Target, a nucleotidyltransferase from Cyanobacteriota: MSSRTWKLRVRDILIAIESIRQRTSGLTYEAFSKNETLVDSILYKYVVIGEAARQIPEEIQKLAPDVPWRLMNDIRNVIAHEYFQVRLDIVWQGIHEELPLLVEPLQHLLESEAED

Starting design, a 76-residue minibinder: MSSIIKRFLLMVLSLVLSAGNPGVEDKLYNAPEELADMDVDDLFERLKELAKDNGVEPILAKFIRYYRKMKRERRR

Computed backbone of the complex, before any changes:
């Protein structure tokens, strides 16, 4: 995979995280959990994030070892199971606690490659 | 640093364990700060006990192996 292609996947992750933030901004958990269309769109964004992470080559992933590349795909796999009952309160905390932690190291990854 | 990986590991484990055992995730997820401060090996032993009690030990073993691989790759 060329350097331009993996950078697109990293940007896909960052764009998905920002989209999730914007779509849930100002909501309570109750409002989020009762909006079936919003919930489905957020779950799809988690799938996008995990799939994009999976497509990034291992040699690039090693440049950002603090990013949980495999676990991002594992979240996708859990959500994608058709019979799997996804707890929305866990998804909700991921929106506000876990996903934002990815932004800085992913941005740093894009900048570090440019320095080389 | 390792806190990002720990938080995501706890999130994945909570999602997986809650699928078949609704009561187990409350012990893991409702105390994330307590678990985040715990030594990694102690955390894994606590999680193994919870998984045995709820019949999800094979799933947990996969995630522990992943975490240990990531920890080794971060060494100086």
């Amino acid at each position: 995979m060329s350097s331009r292609t993996w950078k697109l996947r990293v940007r896909d992750i960052l764009i998905a995280i920002e989209s999730i933030r914007q779509r849930t901004s100002g909501l309570t958990y109750e409002a989020f959990s009762k909006n079936e269309t919003l919930v489905d769109s957020i779950l799809y964004k988690y799938v996008v994030i995990g799939e994009a992470a999976r497509q990034i080559p291992e040699e690039i992933q090693k440049l950002a070892p603090d990013v949980p590349w495999r676990l991002m795909n594992d979240i996708r796999n859990v959500i994608a199971h058709e019979y799997f009952q996804v707890r929305l309160d866990i998804v909700w905390q991921g929106i506000h606690e876990e996903l934002p932690l990815l932004v800085e190291p992913l941005q740093h990854l894009l900048e570090s490659e440019a320095e080389d | 640093m390792s806190s990002i990986i720990k938080r995501f590991l706890l999130m994945v484990l909570s999602l997986v364990l809650s699928a078949g055992n609704p009561g187990v995730e409350d012990k893991l997820y409702n105390a994330p700060e307590e678990l985040a401060d715990m030594d990694v090996d102690d955390l894994f032993e606590r999680l193994k006990e919870l998984a045995k009690d709820n019949g999800v030990e094979p799933i947990l073993a996969k995630f522990i192996r992943y975490y240990r691989k990531m920890k080794r790759e971060r060494r100086r």

The site is largely helical. The target's Pro68, Leu71, Ile75 and Ile90 form a nonpolar surface, with charged residues such as Asp66, Arg87 and Glu98 alongside. The starting binder meets it mainly through helix 1. All structures and outcomes here are computed, with each predicted complex judged at its interface, and none is measured. Every swap is made in the binder, on the best design so far, called the working design.

## Variant 1

Serine goes in place of both Phe8 and Arg74. Phe8, on helix 1, nestles among the target's Pro68, Leu71, Met72, Ile75, Glu98, Leu99 and Leu102, while Arg74, on helix 4, has no lasting contact. If tested, this variant should come out behind the working design. It has no reliable placement on the target, probably because serine cannot fill the ring's pocket, although the two swaps are not separated.

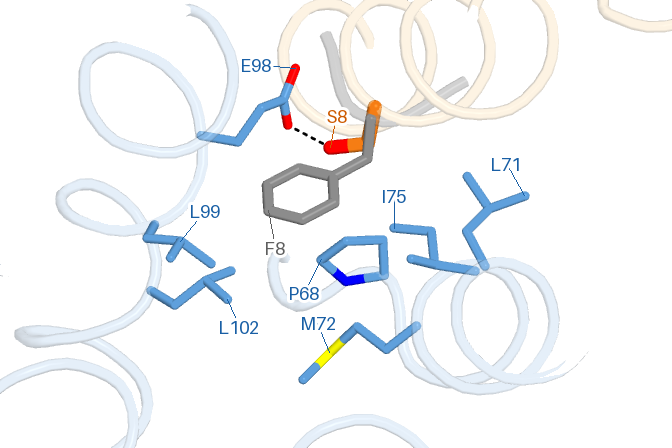
Serine in place of Phe8 near the target's Leu71, Ile75 and Leu102, with the old side chain gray, the new one orange and target residues blue. Throughout, dashed lines are the polar contacts of just the one model drawn; the text goes by what most predictions agree on, which may be fewer bonds.

## Variant 2

Valine in place of Ile5 shortens a helix 1 side chain touching the target's Asp66 and Pro68. Modelled binding is essentially unaltered, and the swap is not kept. Val5 retains Pro68 alone, suggesting that its contact with Asp66 matters little.

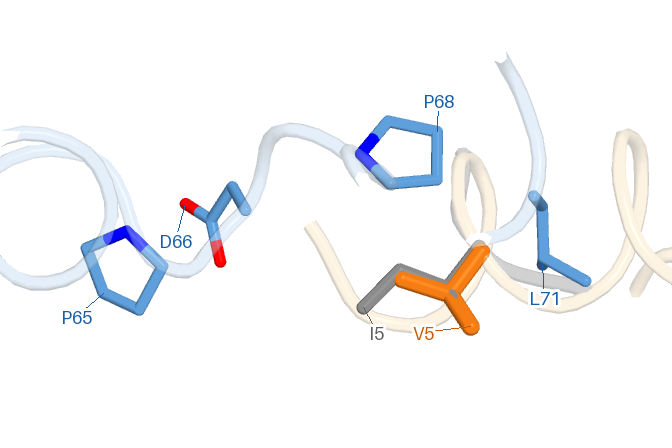
Valine in place of Ile5, beside the target's Asp66 and Pro68.

## Variant 3

Leucine in place of Phe8 alters only the residue in the pocket around the target's Leu71, Ile75 and Leu102. Predicted affinity decreases, and Phe8 stays. The binding arrangement becomes uncertain, so the pocket seems to need a large, flat ring as well as nonpolar character.

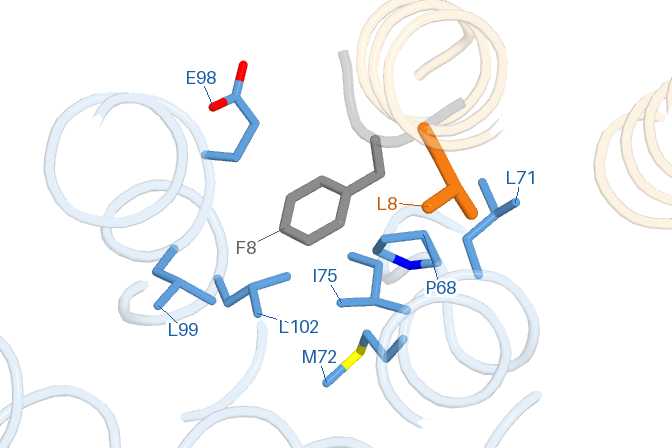
Leucine in place of Phe8, overlaid on the earlier pose among the target's Leu71, Ile75 and Leu102.

## Variant 4

This variant has leucine in place of Met1, at the chain's start, and glutamate in place of Asp42, on helix 3. Neither original residue touches the target consistently. It should come out level with the working design, which is retained. Both conservative replacements also stay off the interface.

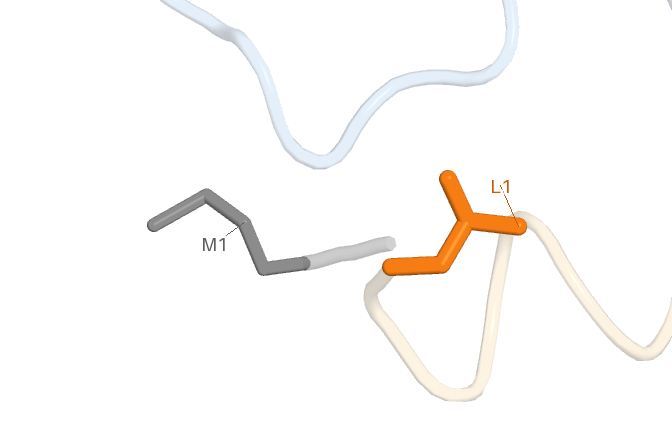
Leucine in place of Met1, with the old binder overlaid on the new pose and no target residue nearby.

## Variant 5

Proline goes in place of Leu15, a helix 1 residue resting on the target's Ile90. The model indicates impaired binding, and the swap is dropped. No dependable pose emerges. Proline lacks leucine's reach and may also distort the helix.

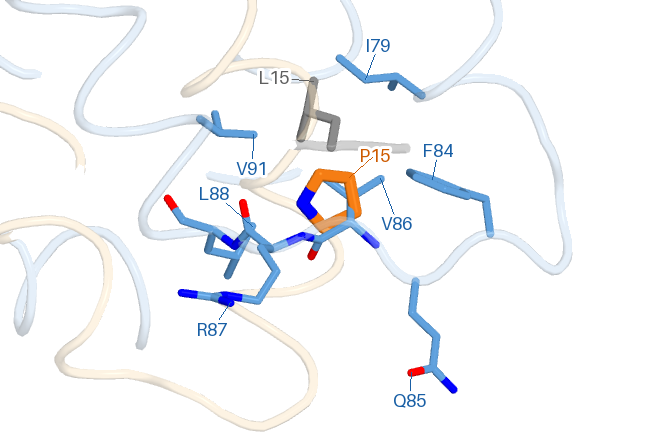
Proline in place of Leu15, overlaid on the earlier pose near the target's Val86 and Arg87.

## Variant 6

Valine in place of Leu15 puts a smaller nonpolar residue opposite the target's Ile90. Computed affinity falls, so leucine remains. The binder again lacks a clear placement, perhaps because valine is too short and less suited to a helix.

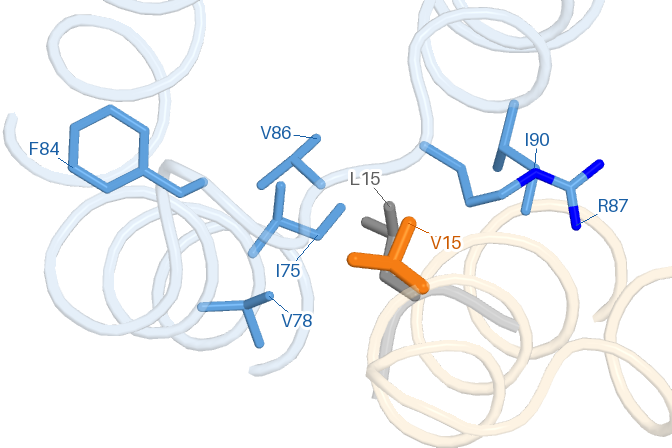
Valine in place of Leu15, near the target's Ile75, Val78 and Ile90.

## Variant 7

Lysine in place of Leu15 brings a charge to the same contact with the target's Ile90. This variant is expected to trail the working design and is set aside. Its pose is uncertain too. Lysine is long enough, but burying its charge is probably costly.

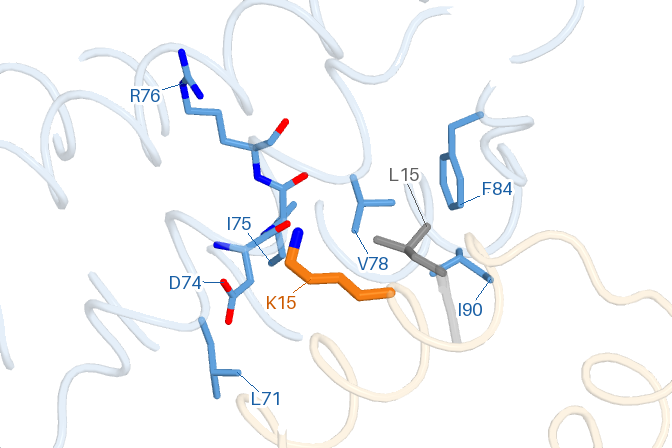
Lysine in place of Leu15, overlaid on the earlier pose near the target's Asp74, Ile75 and Ile90.

## Variant 8

Phenylalanine goes in place of Val16, which grazes the target's Val78 from helix 1. Modelled binding is about the same, and valine stays. The ring settles against Val78 while the binder shifts, so the rearrangement may offset the added contact.

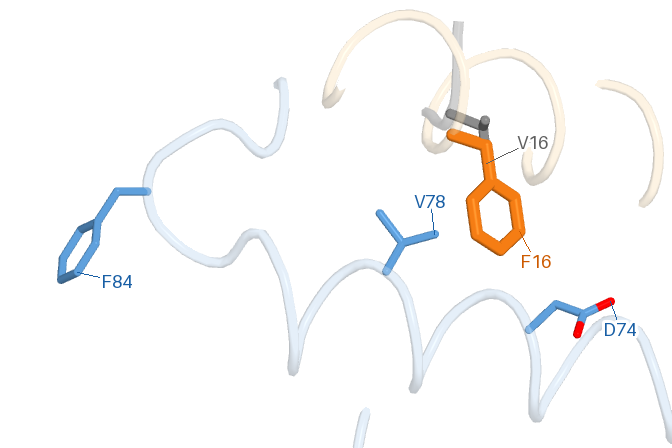
Phenylalanine in place of Val16, near the target's Asp74, Val78 and Phe84.

## Variant 9

Threonine goes in place of Ile4, which lies against the target's Pro68 and Leu101 early in helix 1. Predicted affinity is maintained, and the swap is not adopted. Thr4 keeps both contacts, suggesting that this position tolerates a smaller, more polar residue.

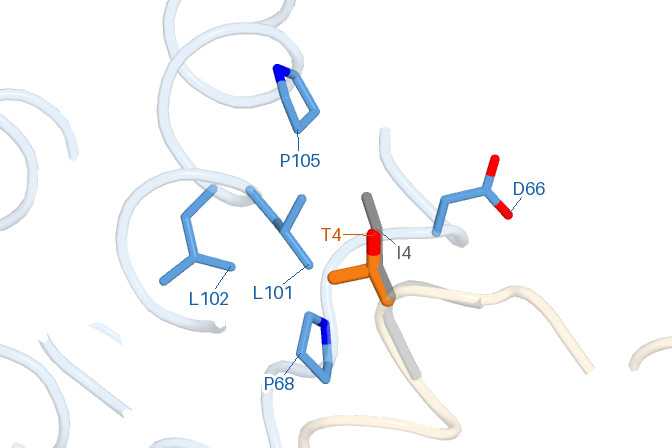
Threonine in place of Ile4, beside the target's Pro68 and Leu101.

## Variant 10

Glutamine in place of Ile4 accompanies tyrosine in place of Arg7. Ile4 touches the target's Pro68 and Leu101, and Arg7, one turn along, forms salt bridges with its Glu97 and Glu98. In a test, the pair should fall behind the working design, so neither is kept. The complex cannot be modelled with confidence. Lost charge pairing is a plausible cause, but glutamine may contribute.

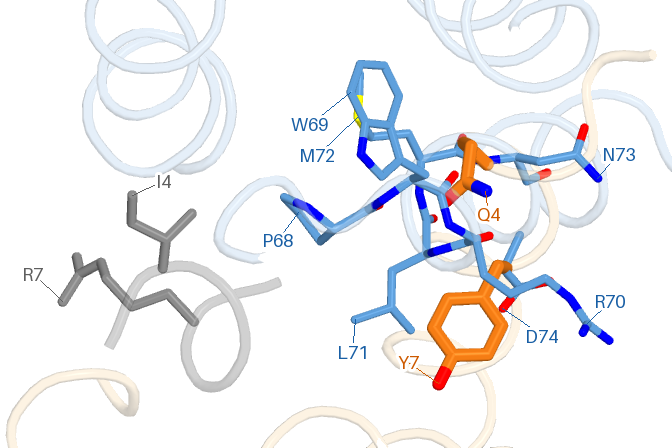
Glutamine in place of Ile4 and tyrosine in place of Arg7, overlaid on the earlier pose with the target's Pro68 through Asp74.

## Variant 11

Alanine goes in place of Glu25, a helix 2 residue salt-bridged to the target's Arg87. The model indicates improved binding, and this becomes the working design. Ala25 hardly reaches Arg87, but the binder's Tyr29 gains contact with the target's Asp89. Giving up the bridge may let helix 2 sit more favorably.

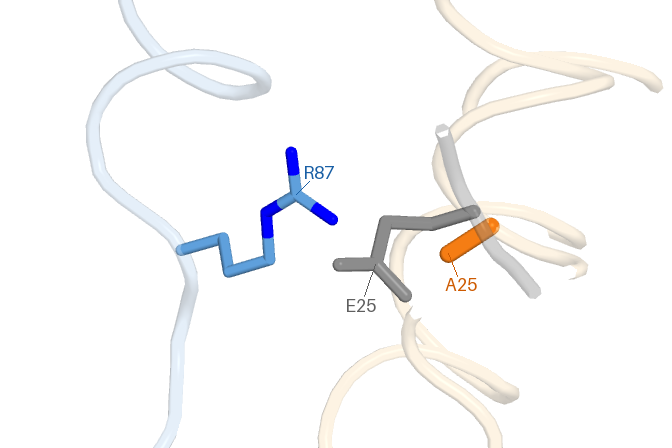
Alanine in place of Glu25, beside the target's Arg87.

## Variant 12

Alanine in place of Leu15 accompanies glutamate in place of Tyr66. In the working design, Leu15 touches the target's Ile75 and Ile90, and Tyr66, on helix 4, leans on its Arg70. Predicted affinity drops sharply, and both swaps are discarded. No reliable pose remains. Lost nonpolar bulk at position 15 fits the earlier results, though Glu66 may share responsibility.

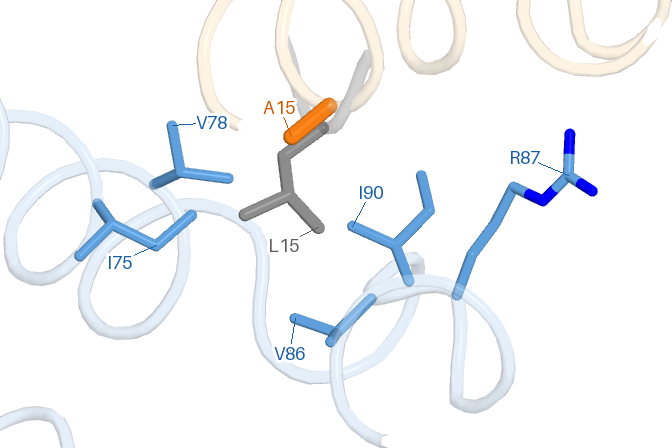
Alanine in place of Leu15, near the target's Ile75 and Ile90.

## Variant 13

Helix 4 receives aspartate in place of Arg65, which has no stable target contact, and histidine in place of Tyr66, which touches the target's Arg70. The variant should come out even with the working design and is not carried forward. Asp65 stays off the target, while His66 hydrogen-bonds to Arg70, perhaps compensating for the tyrosine's packing.

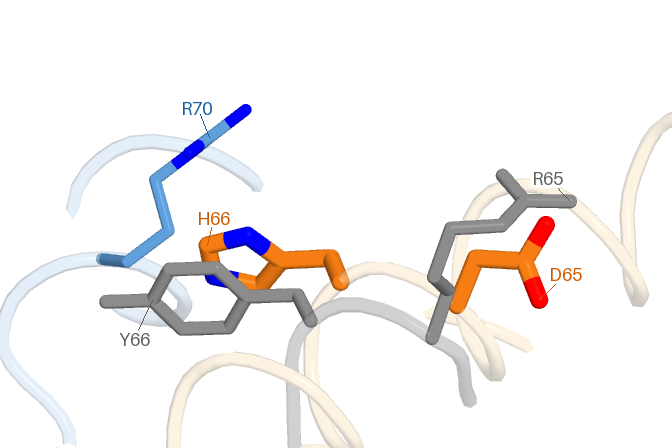
Histidine in place of Tyr66 and aspartate in place of Arg65, with the target's Arg70.

## Variant 14

Glutamate goes in place of Ser18, which meets the target's Arg87 from helix 1. Modelled binding is impaired, and serine stays. Glu18 keeps the contact and adds a salt bridge to Arg87, but the binder's Asp26 now lies close to the target's Asp89. That repulsion may outweigh the new bridge.

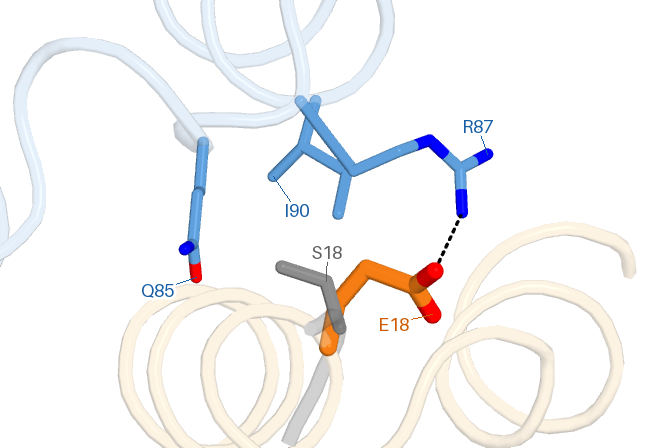
Glutamate in place of Ser18, near the target's Gln85, Arg87 and Ile90.

## Variant 15

Tyrosine goes in place of Pro32, a helix 2 residue that only brushes the target's Gln93. Predicted affinity increases, and Tyr32 joins Ala25 in the working design. The tyrosine lies against the target's Gln93 and Glu98 and hydrogen-bonds to the latter. Its long ring and polar tip apparently span a gap that proline leaves open.

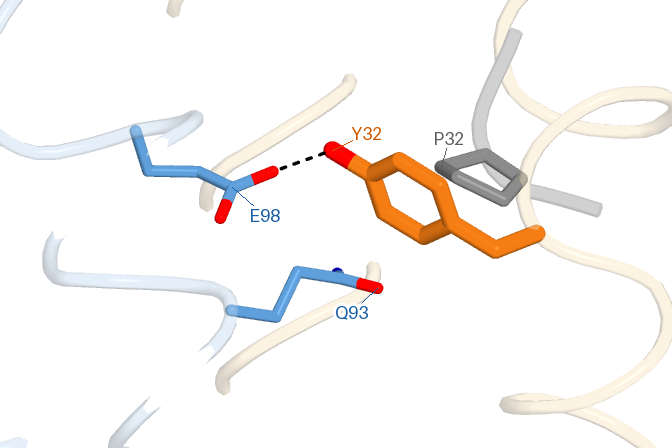
Tyrosine in place of Pro32, beside the target's Gln93 and Glu98.

## Variant 16

Aspartate in place of Ser14, on helix 1, accompanies methionine in place of Tyr66. The old residues touch the target's Ile90 and Arg70, respectively. If tested, the variant should come out far behind the working design, so it is dropped. Asp14 still meets Ile90, Met66 scarcely reaches Arg70, and the binder's Tyr67 loses the target's Leu71. Both a charge against nonpolar surface and a looser helix 4 could contribute.

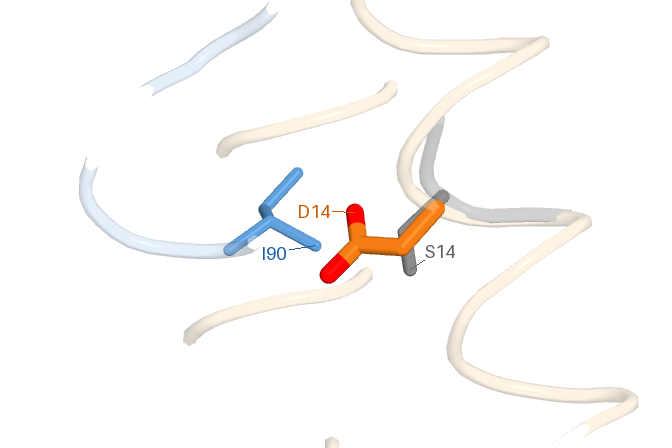
Aspartate in place of Ser14, beside the target's Ile90.

## Variant 17

Leucine in place of Met11 accompanies histidine in place of Tyr66. Met11, on helix 1, touches the target's Ile75, Gly94 and Glu98, and Tyr66 its Arg70. The model shows binding essentially unchanged, and the working design stands. Leu11 keeps those contacts and adds the target's Ile90, while His66 both touches and hydrogen-bonds to Arg70. Each seems a comparable substitute, although opposing effects could cancel.

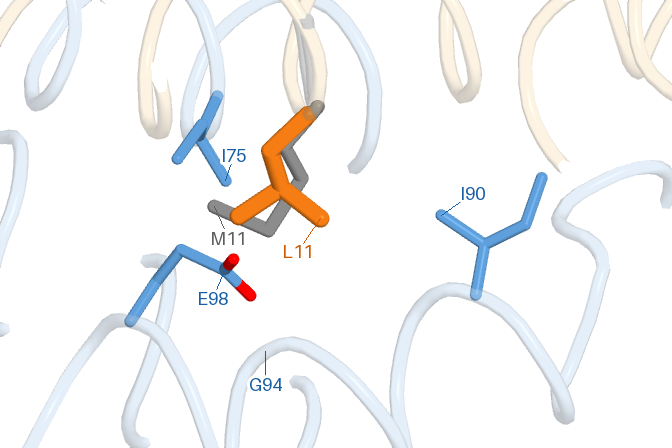
Leucine in place of Met11, among the target's Ile75, Ile90, Gly94 and Glu98.

## Variant 18

Histidine in place of Leu15 accompanies tryptophan in place of Tyr67. Leu15 sits against the target's Ile75 and Ile90, and Tyr67, on helix 4, against its Leu71. Computed affinity decreases greatly, and neither swap is kept. Trp67 retains Leu71, whereas His15 loses Ile75 and touches the target's Val78, Arg87 and Ile90. A polar ring probably suits this patch poorly, but an effect of tryptophan is not excluded.

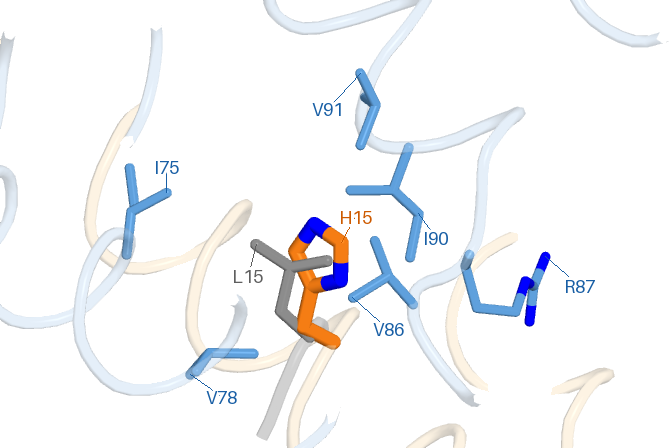
Histidine in place of Leu15, near the target's Ile75, Val78, Arg87 and Ile90.

## Variant 19

Helix 1 receives leucine in place of Met11 and valine in place of Ala19. Met11 contacts the target's Ile75, Gly94 and Glu98, while Ala19 just skims its Glu82 and Gln85. The variant should come out ahead of the working design, and both swaps are adopted. Leu11 trades Ile75 for the target's Ile90, Val19 rests on Glu82, and the binder's Tyr29 and Tyr32 gain hydrogen bonds to the target's Gln93. Valine's extra bulk may help seat the binder, but it is never tried alone, so the gain belongs to the pair.

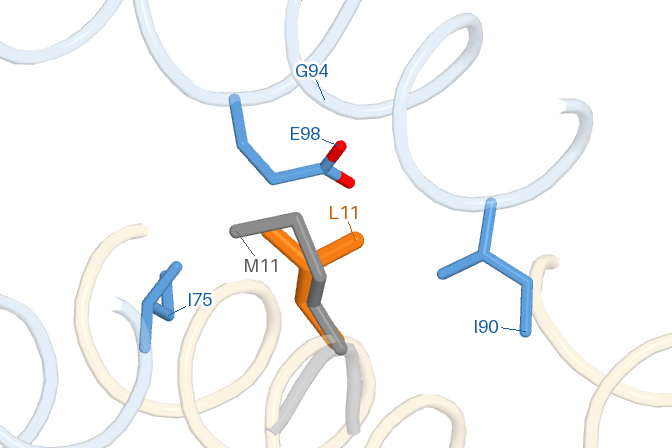
Leucine in place of Met11, with the target's Ile75, Ile90, Gly94 and Glu98.

## The resulting design

Variant 19 is the best overall. It carries Leu11, Val19, Ala25 and Tyr32, has a confidently modelled interface, and is predicted to bind far better than the start.

Final sequence: MSSIIKRFLLLVLSLVLSVGNPGVADKLYNAYEELADMDVDDLFERLKELAKDNGVEPILAKFIRYYRKMKRERRR

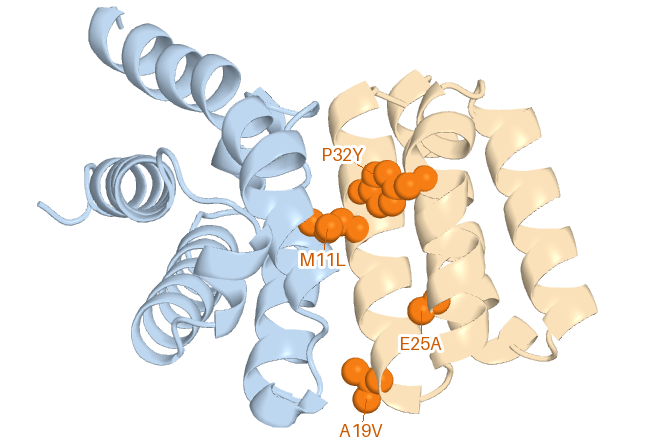
The whole final complex, with the target pale blue, the binder pale orange and side chains that differ from the start as orange spheres.

## What the target wants

The predictions favor a nonpolar face on binder helix 1. Phe8 fills the pocket around the target's Leu71, Ile75 and Leu102, and Leu15 covers its Ile75 and Ile90. Every variant replacing either does worse, even with another hydrophobic residue. Between them, binder position 11 accepts methionine or leucine, the latter favored together with Val19.

Around this core, the favored binder keeps Arg7 paired with the target's Glu98 and has small, uncharged residues at positions 14, 18 and 25. Its Tyr29 and Tyr32 supply packing and hydrogen bonds around the target's Gln93 and Glu98, and aromatic residues on helix 4 cover the target's Arg70 and Leu71. Binder positions 4, 5, 16 and 66 tolerate some change without predicted gain.

The predictions disfavor shrinking the binder's Phe8, putting short, polar or helix-breaking residues at position 15, and adding acid at position 18 or, less certainly, 14. They also caution against valuing a salt bridge in isolation: removing one to the target's Arg87 improves predicted binding, while adding another weakens it.